User: The target is the SecDF P1 head subdomain-containing protein from Ruminococcus.

Target sequence: MKQVQTSNAELPKIYNPTNVEIRDNEDENKVIIESSQIEYVCLLDDINGMVLNMKLTADGTDKFADYTKNNIGSAVRFVINGKTVSNPYINVEITDGNINFTGDYTNEEYAAIFSEIKSK

Starting minibinder sequence: RDVFLEIAREIAEFLKEEGVEGPSEEELEEIARSAKNFEEFYRLLERFAEKFRENPELYRRLKRFVRKFFLA

Co-folded model of the target and the binder:
């Protein structure tokens, strides 16, 4: 049976992660978004490659909107299982708690990163 | 600060590794020098990438590479 390529296919969500954070890039001990402020993380399979997607809680959404509004030009660190997986620059305010980020990763590497996410 | 130049140089190296010839580094560095803020810099980089639209595979990879530097 041949696999058919799909775009934007539904992929498993990991709810209530315990080891996912957003930290300040300059002060890597400063947590901006704690795991408890993240509703879920998932992989989106897009035509142009996979994207890591994060949906914040209402509290996390408000916090991150304020942070991104006031810190345009700064970078953040996306930390999974204690490892920085991406550190993009903030170029606009993020208001809806829906965060996409990419890295220079193969599909296998994305799967490995995703497999390290823990939940309760 | 020269964060824009650092990003521009990484994009130029990406294009070199993809086999793109020509003065992309000089053009990207000029974008980095002329951009007034992060929003304009991102917009100028996206416009730069449009030059590669007729090479769809390269265009897609380039846009993904550029986007990794910015929260979206």
């Amino acid at each position: 049976m041949k696999q058919v390529q799909t775009s934007n296919a539904e992929l498993p969500k990991i709810y209530n992660p315990t080891n996912v954070e957003i930290r300040d890039n300059e002060d890597e001990n400063k947590v901006i978004i704690e795991s408890s402020q993240i509703e879920y993380v998932c992989l989106l399979d897009d035509i142009n490659g996979m994207v890591l997607n994060m949906k914040l809680t209402a509290d996390g959404t408000d916090k991150f909107a304020d942070y991104t509004k006031n810190n345009i030009g700064s970078a953040v660190r996306f930390v999974i299982n204690g490892k920085t997986v991406s550190n993009p620059y903030i170029n606009v305010e993020i208001t809806d708690g829906n965060i996409n980020f990419t890295g220079d990763y193969t599909n296998e590497e994305y799967a490995a990163i995703f497999s390290e996410i823990k939940s309760k | 600060r020269d964060v824009f130049l650092e990003i521009a140089r990484e994009i130029a190296e990406f294009l070199k590794e993809e086999g793109v010839e020509g003065p992309s580094e000089e053009e990207l560095e000029e974008i980095a020098r002329s951009a007034k803020n992060f929003e304009e810099f991102y917009r100028l980089l996206e416009r730069f990438a449009e030059k590669f639209r007729e090479n769809p595979e390269l265009y897609r990879r380039l846009k993904r590479f550029v986007r990794k530097f910015f929260l979206a």

All structures and binding outcomes here are computed predictions rather than measurements.

The first mutant has tyrosine in place of binder Phe38, glutamine in place of Glu39, alanine in place of Tyr42 and isoleucine in place of Ala72. Phe38 rests against target Gly73, Tyr89 and Asn91, Glu39 and Tyr42 graze that asparagine, and Ala72 shares a backbone hydrogen bond with target Asn100. Would predicted binding differ?

Advisor: Yes, it is predicted to weaken, so the starting design remains the parent sequence. No reliable pose emerges to show which mutation matters.

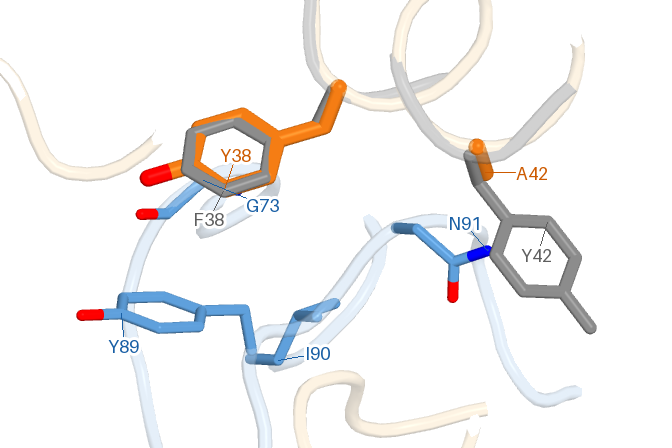
Tyrosine and alanine in place of binder Phe38 and Tyr42, overlaid on the earlier pose near target Tyr89 and Asn91, with old side chains gray, new ones orange and target residues blue. These views use one predicted model apiece and draw its polar contacts as dashes; the text goes by what most predictions agree on, which may be fewer bonds.

User: Next come aspartate in place of binder Glu39 and lysine in place of Tyr42, both originally grazing target Asn91. Is predicted binding worse than for the parent sequence?

Advisor: No, it is predicted to be far better, and both mutations carry forward. The new side chains make only slight contact, but the backbones of binder Leu71 and Ala72 now hydrogen-bond to target Asn91, and Ala72 releases target Asn100. The changes may let the binder's tail settle differently.

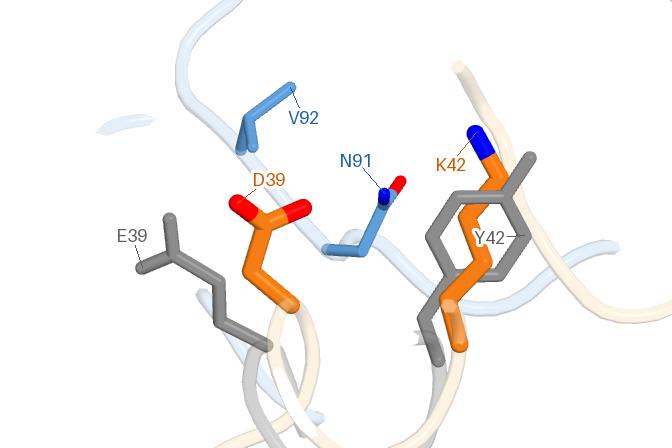
Aspartate and lysine in place of binder Glu39 and Tyr42, near target Asn91 and Val92.

User: Binder Lys42 brushes target Asn91, to which binder Ala72 bonds through its backbone. With phenylalanine in place of Lys42 and isoleucine in place of Ala72, how does binding compare?

Advisor: It is modelled as worse, so the parent sequence stays. Binder Ile72 pairs with the backbone of target Asn100, and both tail bonds to target Asn91 disappear, suggesting that the tail is better held there.

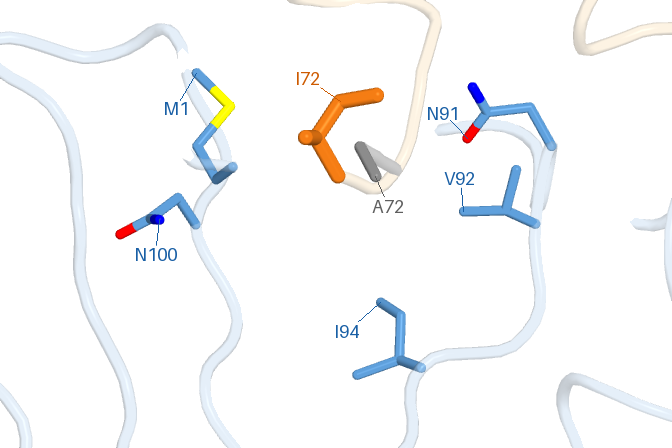
Isoleucine in place of binder Ala72, near target Asn91 and Asn100.

User: Would arginine in place of binder Glu25 and serine in place of Asn37 alter binding? Neither original residue contacts the target consistently.

Advisor: Yes, predicted binding strengthens, and both are kept. Neither new residue makes lasting contact, though binder Asp39 gains a hydrogen bond to target Asn91. The effect is presumably indirect.

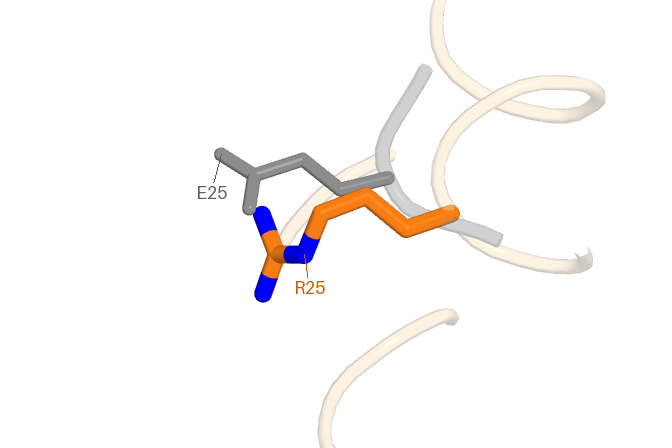
Arginine in place of binder Glu25, with no target residue close enough to draw.

User: Binder Arg60 leans on target Asn48. Binder Arg64 touches target Gly49 and hydrogen-bonds to Tyr110 and the Asn48 and Met50 backbones. Is binding worse with asparagine in place of Arg60 and leucine in place of Arg64?

Advisor: Yes, far worse in the prediction. Asn60 hardly reaches target Asn48, while Leu64 touches target Asn48 and Gly49 but cannot make side-chain hydrogen bonds, a likely cost. Binder Asp39 and Leu71 also lose their bonds to target Asn91.

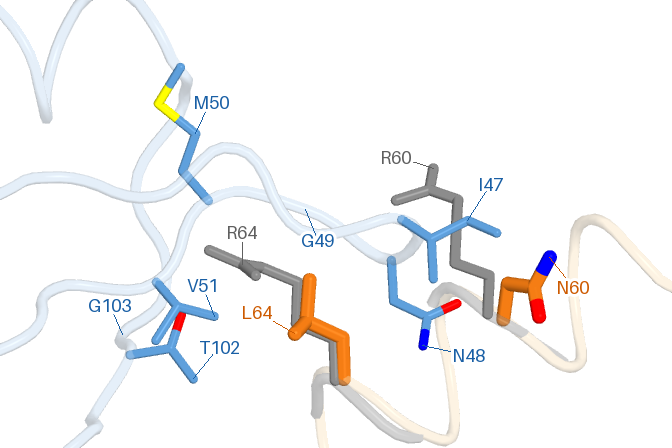
Asparagine and leucine in place of binder Arg60 and Arg64, near target Asn48, Gly49 and Met50.

User: Take arginine in place of binder Ile7, serine in place of Asp39, methionine in place of Lys68 and asparagine in place of Phe70. The originals respectively touch target Tyr89, bond to Asn91, form a salt bridge with Asp104 and touch Asn91. How does this mutant compare?

Advisor: Its computed binding is far worse, with no dependable pose. Disturbing several contacts together may be too costly, but no single mutation can be blamed.

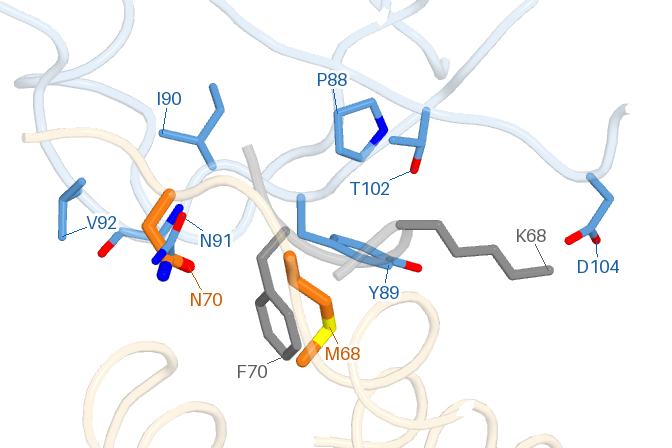
Methionine and asparagine in place of binder Lys68 and Phe70, overlaid on the earlier pose near target Asn91 and Asp104.

User: Binder Leu71 nestles among target Phe64, Phe78, Pro88, Ile90 and Ile94, its backbone bonding to target Tyr89 and Asn91. Would glutamine in place of Leu71 change binding?

Advisor: Yes, it is predicted to be far weaker, and the binder cannot be placed reliably. A polar amide probably suits this hydrophobic pocket poorly, so leucine stays.

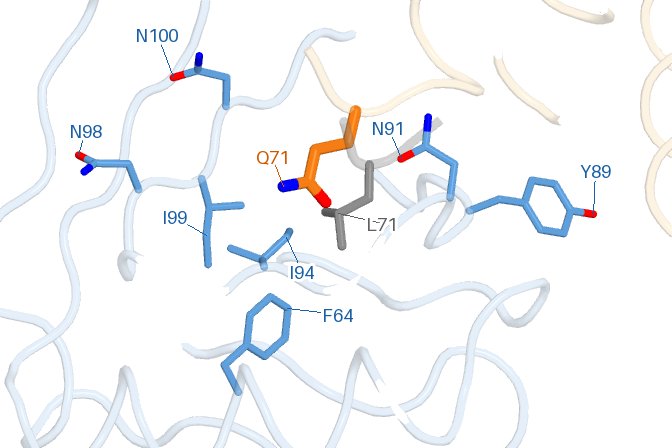
Glutamine in place of binder Leu71, near target Phe64, Tyr89 and Ile94.

User: Now consider glutamate in place of binder Arg64, aspartate in place of Phe70, and valine in place of both Leu71 and Ala72. Arg64 grips the target's Asn48 loop, Leu71 fills the pocket, and the others contact target Asn91. Is binding worse?

Advisor: Yes, the prediction is far worse, without a trustworthy pose. Shorter valine may underfill the pocket, and glutamate cannot donate arginine's hydrogen bonds, but these effects are not separated.

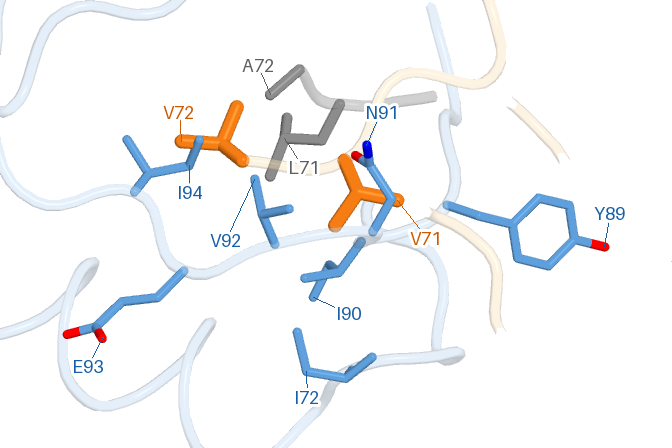
Valines in place of binder Leu71 and Ala72, overlaid on the earlier pose near target Ile90, Asn91 and Ile94.

User: Binder Phe65 skims target Asp104, and binder Ala72 bonds to target Asn91. How does binding compare with arginine in place of Phe65 and lysine in place of Ala72?

Advisor: It is expected to be far worse, and the parent sequence stands. Without a reliable pose, contacts cannot explain the drop.

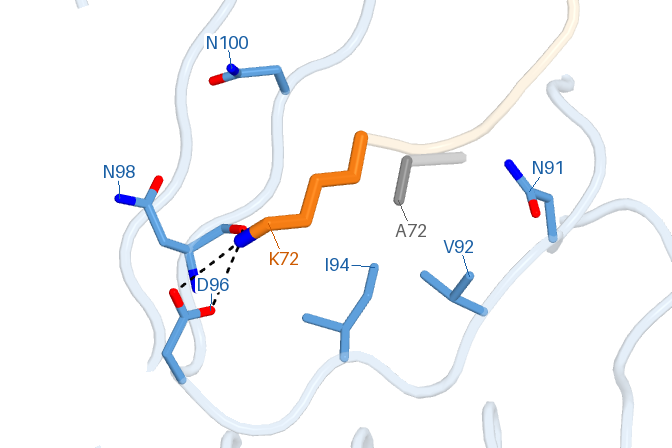
Lysine in place of binder Ala72, near target Asn91, Asp96 and Asn100.

User: Would methionine in place of binder Phe38, which lies against target Gly73, Tyr89 and Asn91, make a difference?

Advisor: Yes, modelled binding is stronger, and methionine joins the parent sequence. It touches the same residues, while neighbouring binder Asp39 now also presses against target Asn91. A flexible chain may fit this surface better than a rigid ring.

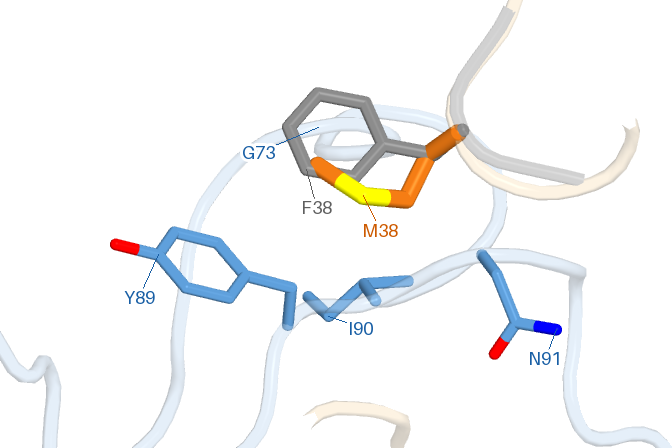
Methionine in place of binder Phe38, near target Gly73, Tyr89 and Asn91.

User: Binder Met38 covers that patch, and Lys68 forms a salt bridge with target Asp104. Is binding worse with threonine in place of Met38 and histidine in place of Lys68?

Advisor: Yes, it is predicted to be far worse. Thr38 reaches only target Asn91, His68 touches target Gly103 instead of Asp104, and binder Phe70 loses its packing. Shorter reach and the missing charge pair may both contribute.

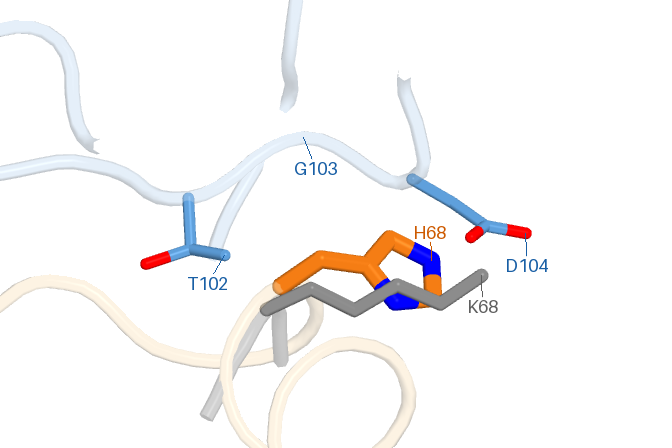
Histidine in place of binder Lys68, near target Thr102, Gly103 and Asp104.

User: Beside Met38 and its patch, binder Asp39 hydrogen-bonds to target Asn91 and touches Val92. How does a mutant with phenylalanine in place of Met38 and alanine in place of Asp39 compare?

Advisor: Its computed binding is far worse. Phe38 keeps the patch, but Ala39 scarcely meets target Asn91, and binder Ala72 loses its bond there. Phenylalanine versus methionine alone makes a smaller difference, so removing aspartate probably adds to the loss.

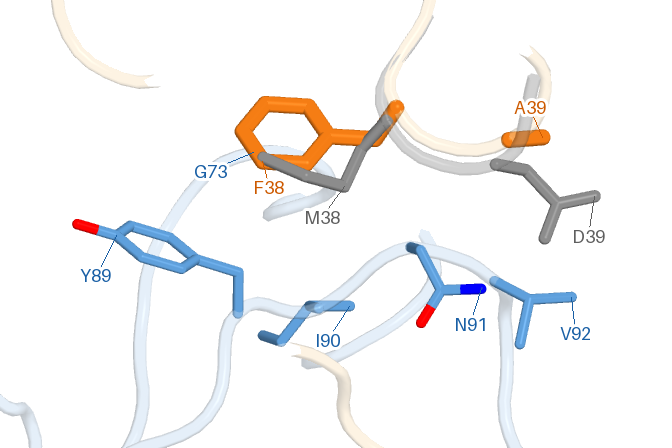
Phenylalanine and alanine in place of binder Met38 and Asp39, near target Tyr89, Asn91 and Val92.

User: Would phenylalanine in place of binder Asp39 and histidine in place of Arg64 shift binding? Asp39 bonds to target Asn91, and Arg64 to target Asn48, Met50 and Tyr110.

Advisor: Yes, predicted binding is far weaker. Phe39 only brushes target Asn91, and binder Ala72 loses its bond there. His64 keeps the backbone bond to target Asn48 and touches Thr102, but misses Met50 and Tyr110. Lost hydrogen bonds at either site could be responsible.

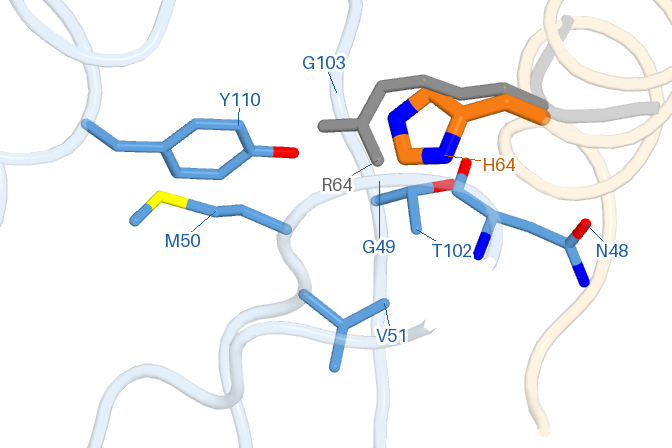
Histidine in place of binder Arg64, near target Asn48, Met50, Thr102 and Tyr110.

User: Consider serine in place of binder Arg1, leucine in place of Phe41, arginine in place of Lys63 and tyrosine in place of Arg64. Arg1 and Phe41 lack lasting target contacts, Lys63 bonds to target Asn48, and Arg64 makes those same three bonds. Is binding worse?

Advisor: No, it is predicted to be better, and all four carry forward. Tyr64 bonds to target Tyr110 and the Met50 backbone while lying against Asn48, Gly49, Met50 and Thr102. Binder Arg63 bonds to target Asn48, whose backbone gains a bond from binder Arg60. Ser1 and Leu41 make no steady contact. The tyrosine ring may add useful packing, though its share is not isolated.

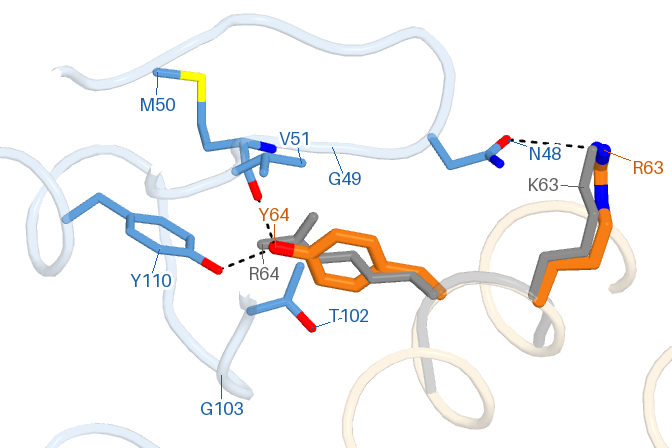
Arginine and tyrosine in place of binder Lys63 and Arg64, near target Asn48, Met50 and Tyr110.

User: With arginine in place of binder Leu71, which occupies the target's hydrophobic pocket, how does binding compare?

Advisor: It is modelled as far worse, with no convincing pose. Burying a long, charged side chain among nonpolar residues is probably too costly.

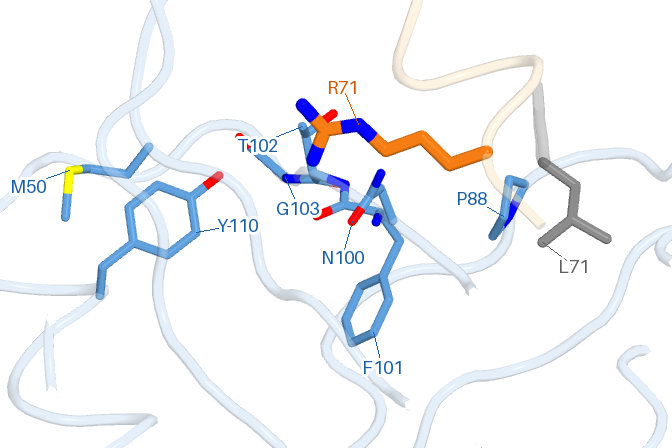
Arginine in place of binder Leu71, overlaid on the earlier pose near target Met50, Pro88 and Phe101.

User: Binder Met38 touches target Gly73, Tyr89 and Asn91, and binder Asp39 bonds to that asparagine. Would phenylalanine in place of Met38 and serine in place of Asp39 change binding?

Advisor: Yes, it is expected to be far weaker. Phe38 covers the same patch, while Ser39 bonds to the backbone of target Asn91 but lacks aspartate's packing against Asn91 and Val92. That bond seems an inadequate substitute.

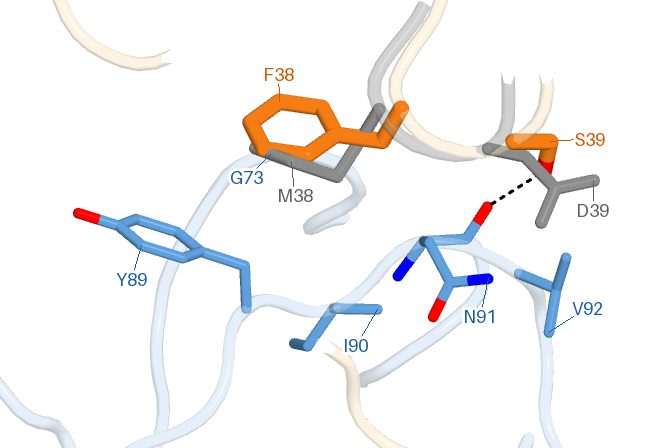
Phenylalanine and serine in place of binder Met38 and Asp39, near target Tyr89, Asn91 and Val92.

User: Which design comes out best?

Advisor: The one carrying Ser1, Arg25, Ser37, Met38, Asp39, Leu41, Lys42, Arg63 and Tyr64. It is predicted to bind far better than the start, with a confidently modelled interface.

Final sequence: SDVFLEIAREIAEFLKEEGVEGPSREELEEIARSAKSMDELKRLLERFAEKFRENPELYRRLRYFVRKFFLA

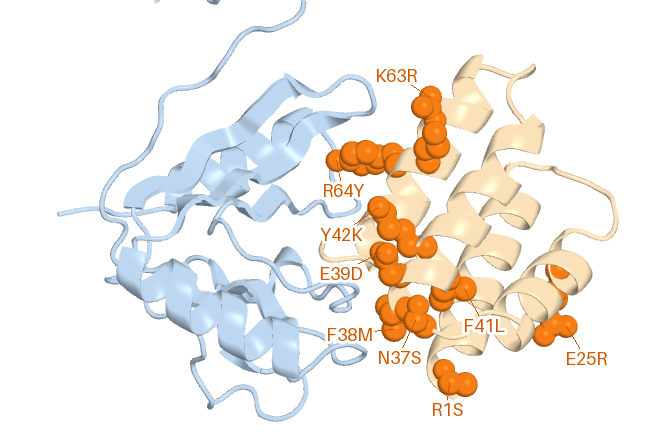
The final complex, with the target pale blue, the binder pale orange and side chains that differ from the start as orange spheres.

User: What does this target want from a binder?

Advisor: The predictions favor leucine at binder position 71, in the pocket of target Phe64, Phe78, Pro88, Ile90 and Ile94, with the tail's backbone bonded to target Tyr89 and Asn91. They favor flexible, nonpolar methionine at binder position 38 and aspartate at 39 to engage target Asn91, while binder Val3 and Ile7 rest against target Tyr89.

At binder position 64, the favored designs have tyrosine or arginine, donors long enough to reach target Tyr110 and the Met50 backbone. In the best design, binder Arg60 and Arg63 also hold target Asn48, and binder Arg67 pairs with target Asp46.

The predictions argue most directly against polar or charged residues at binder position 71. Less certainly, since these mutations come in combinations, they discourage replacing binder Asp39 or Lys68, enlarging Ala72, or putting leucine, histidine or glutamate at 64.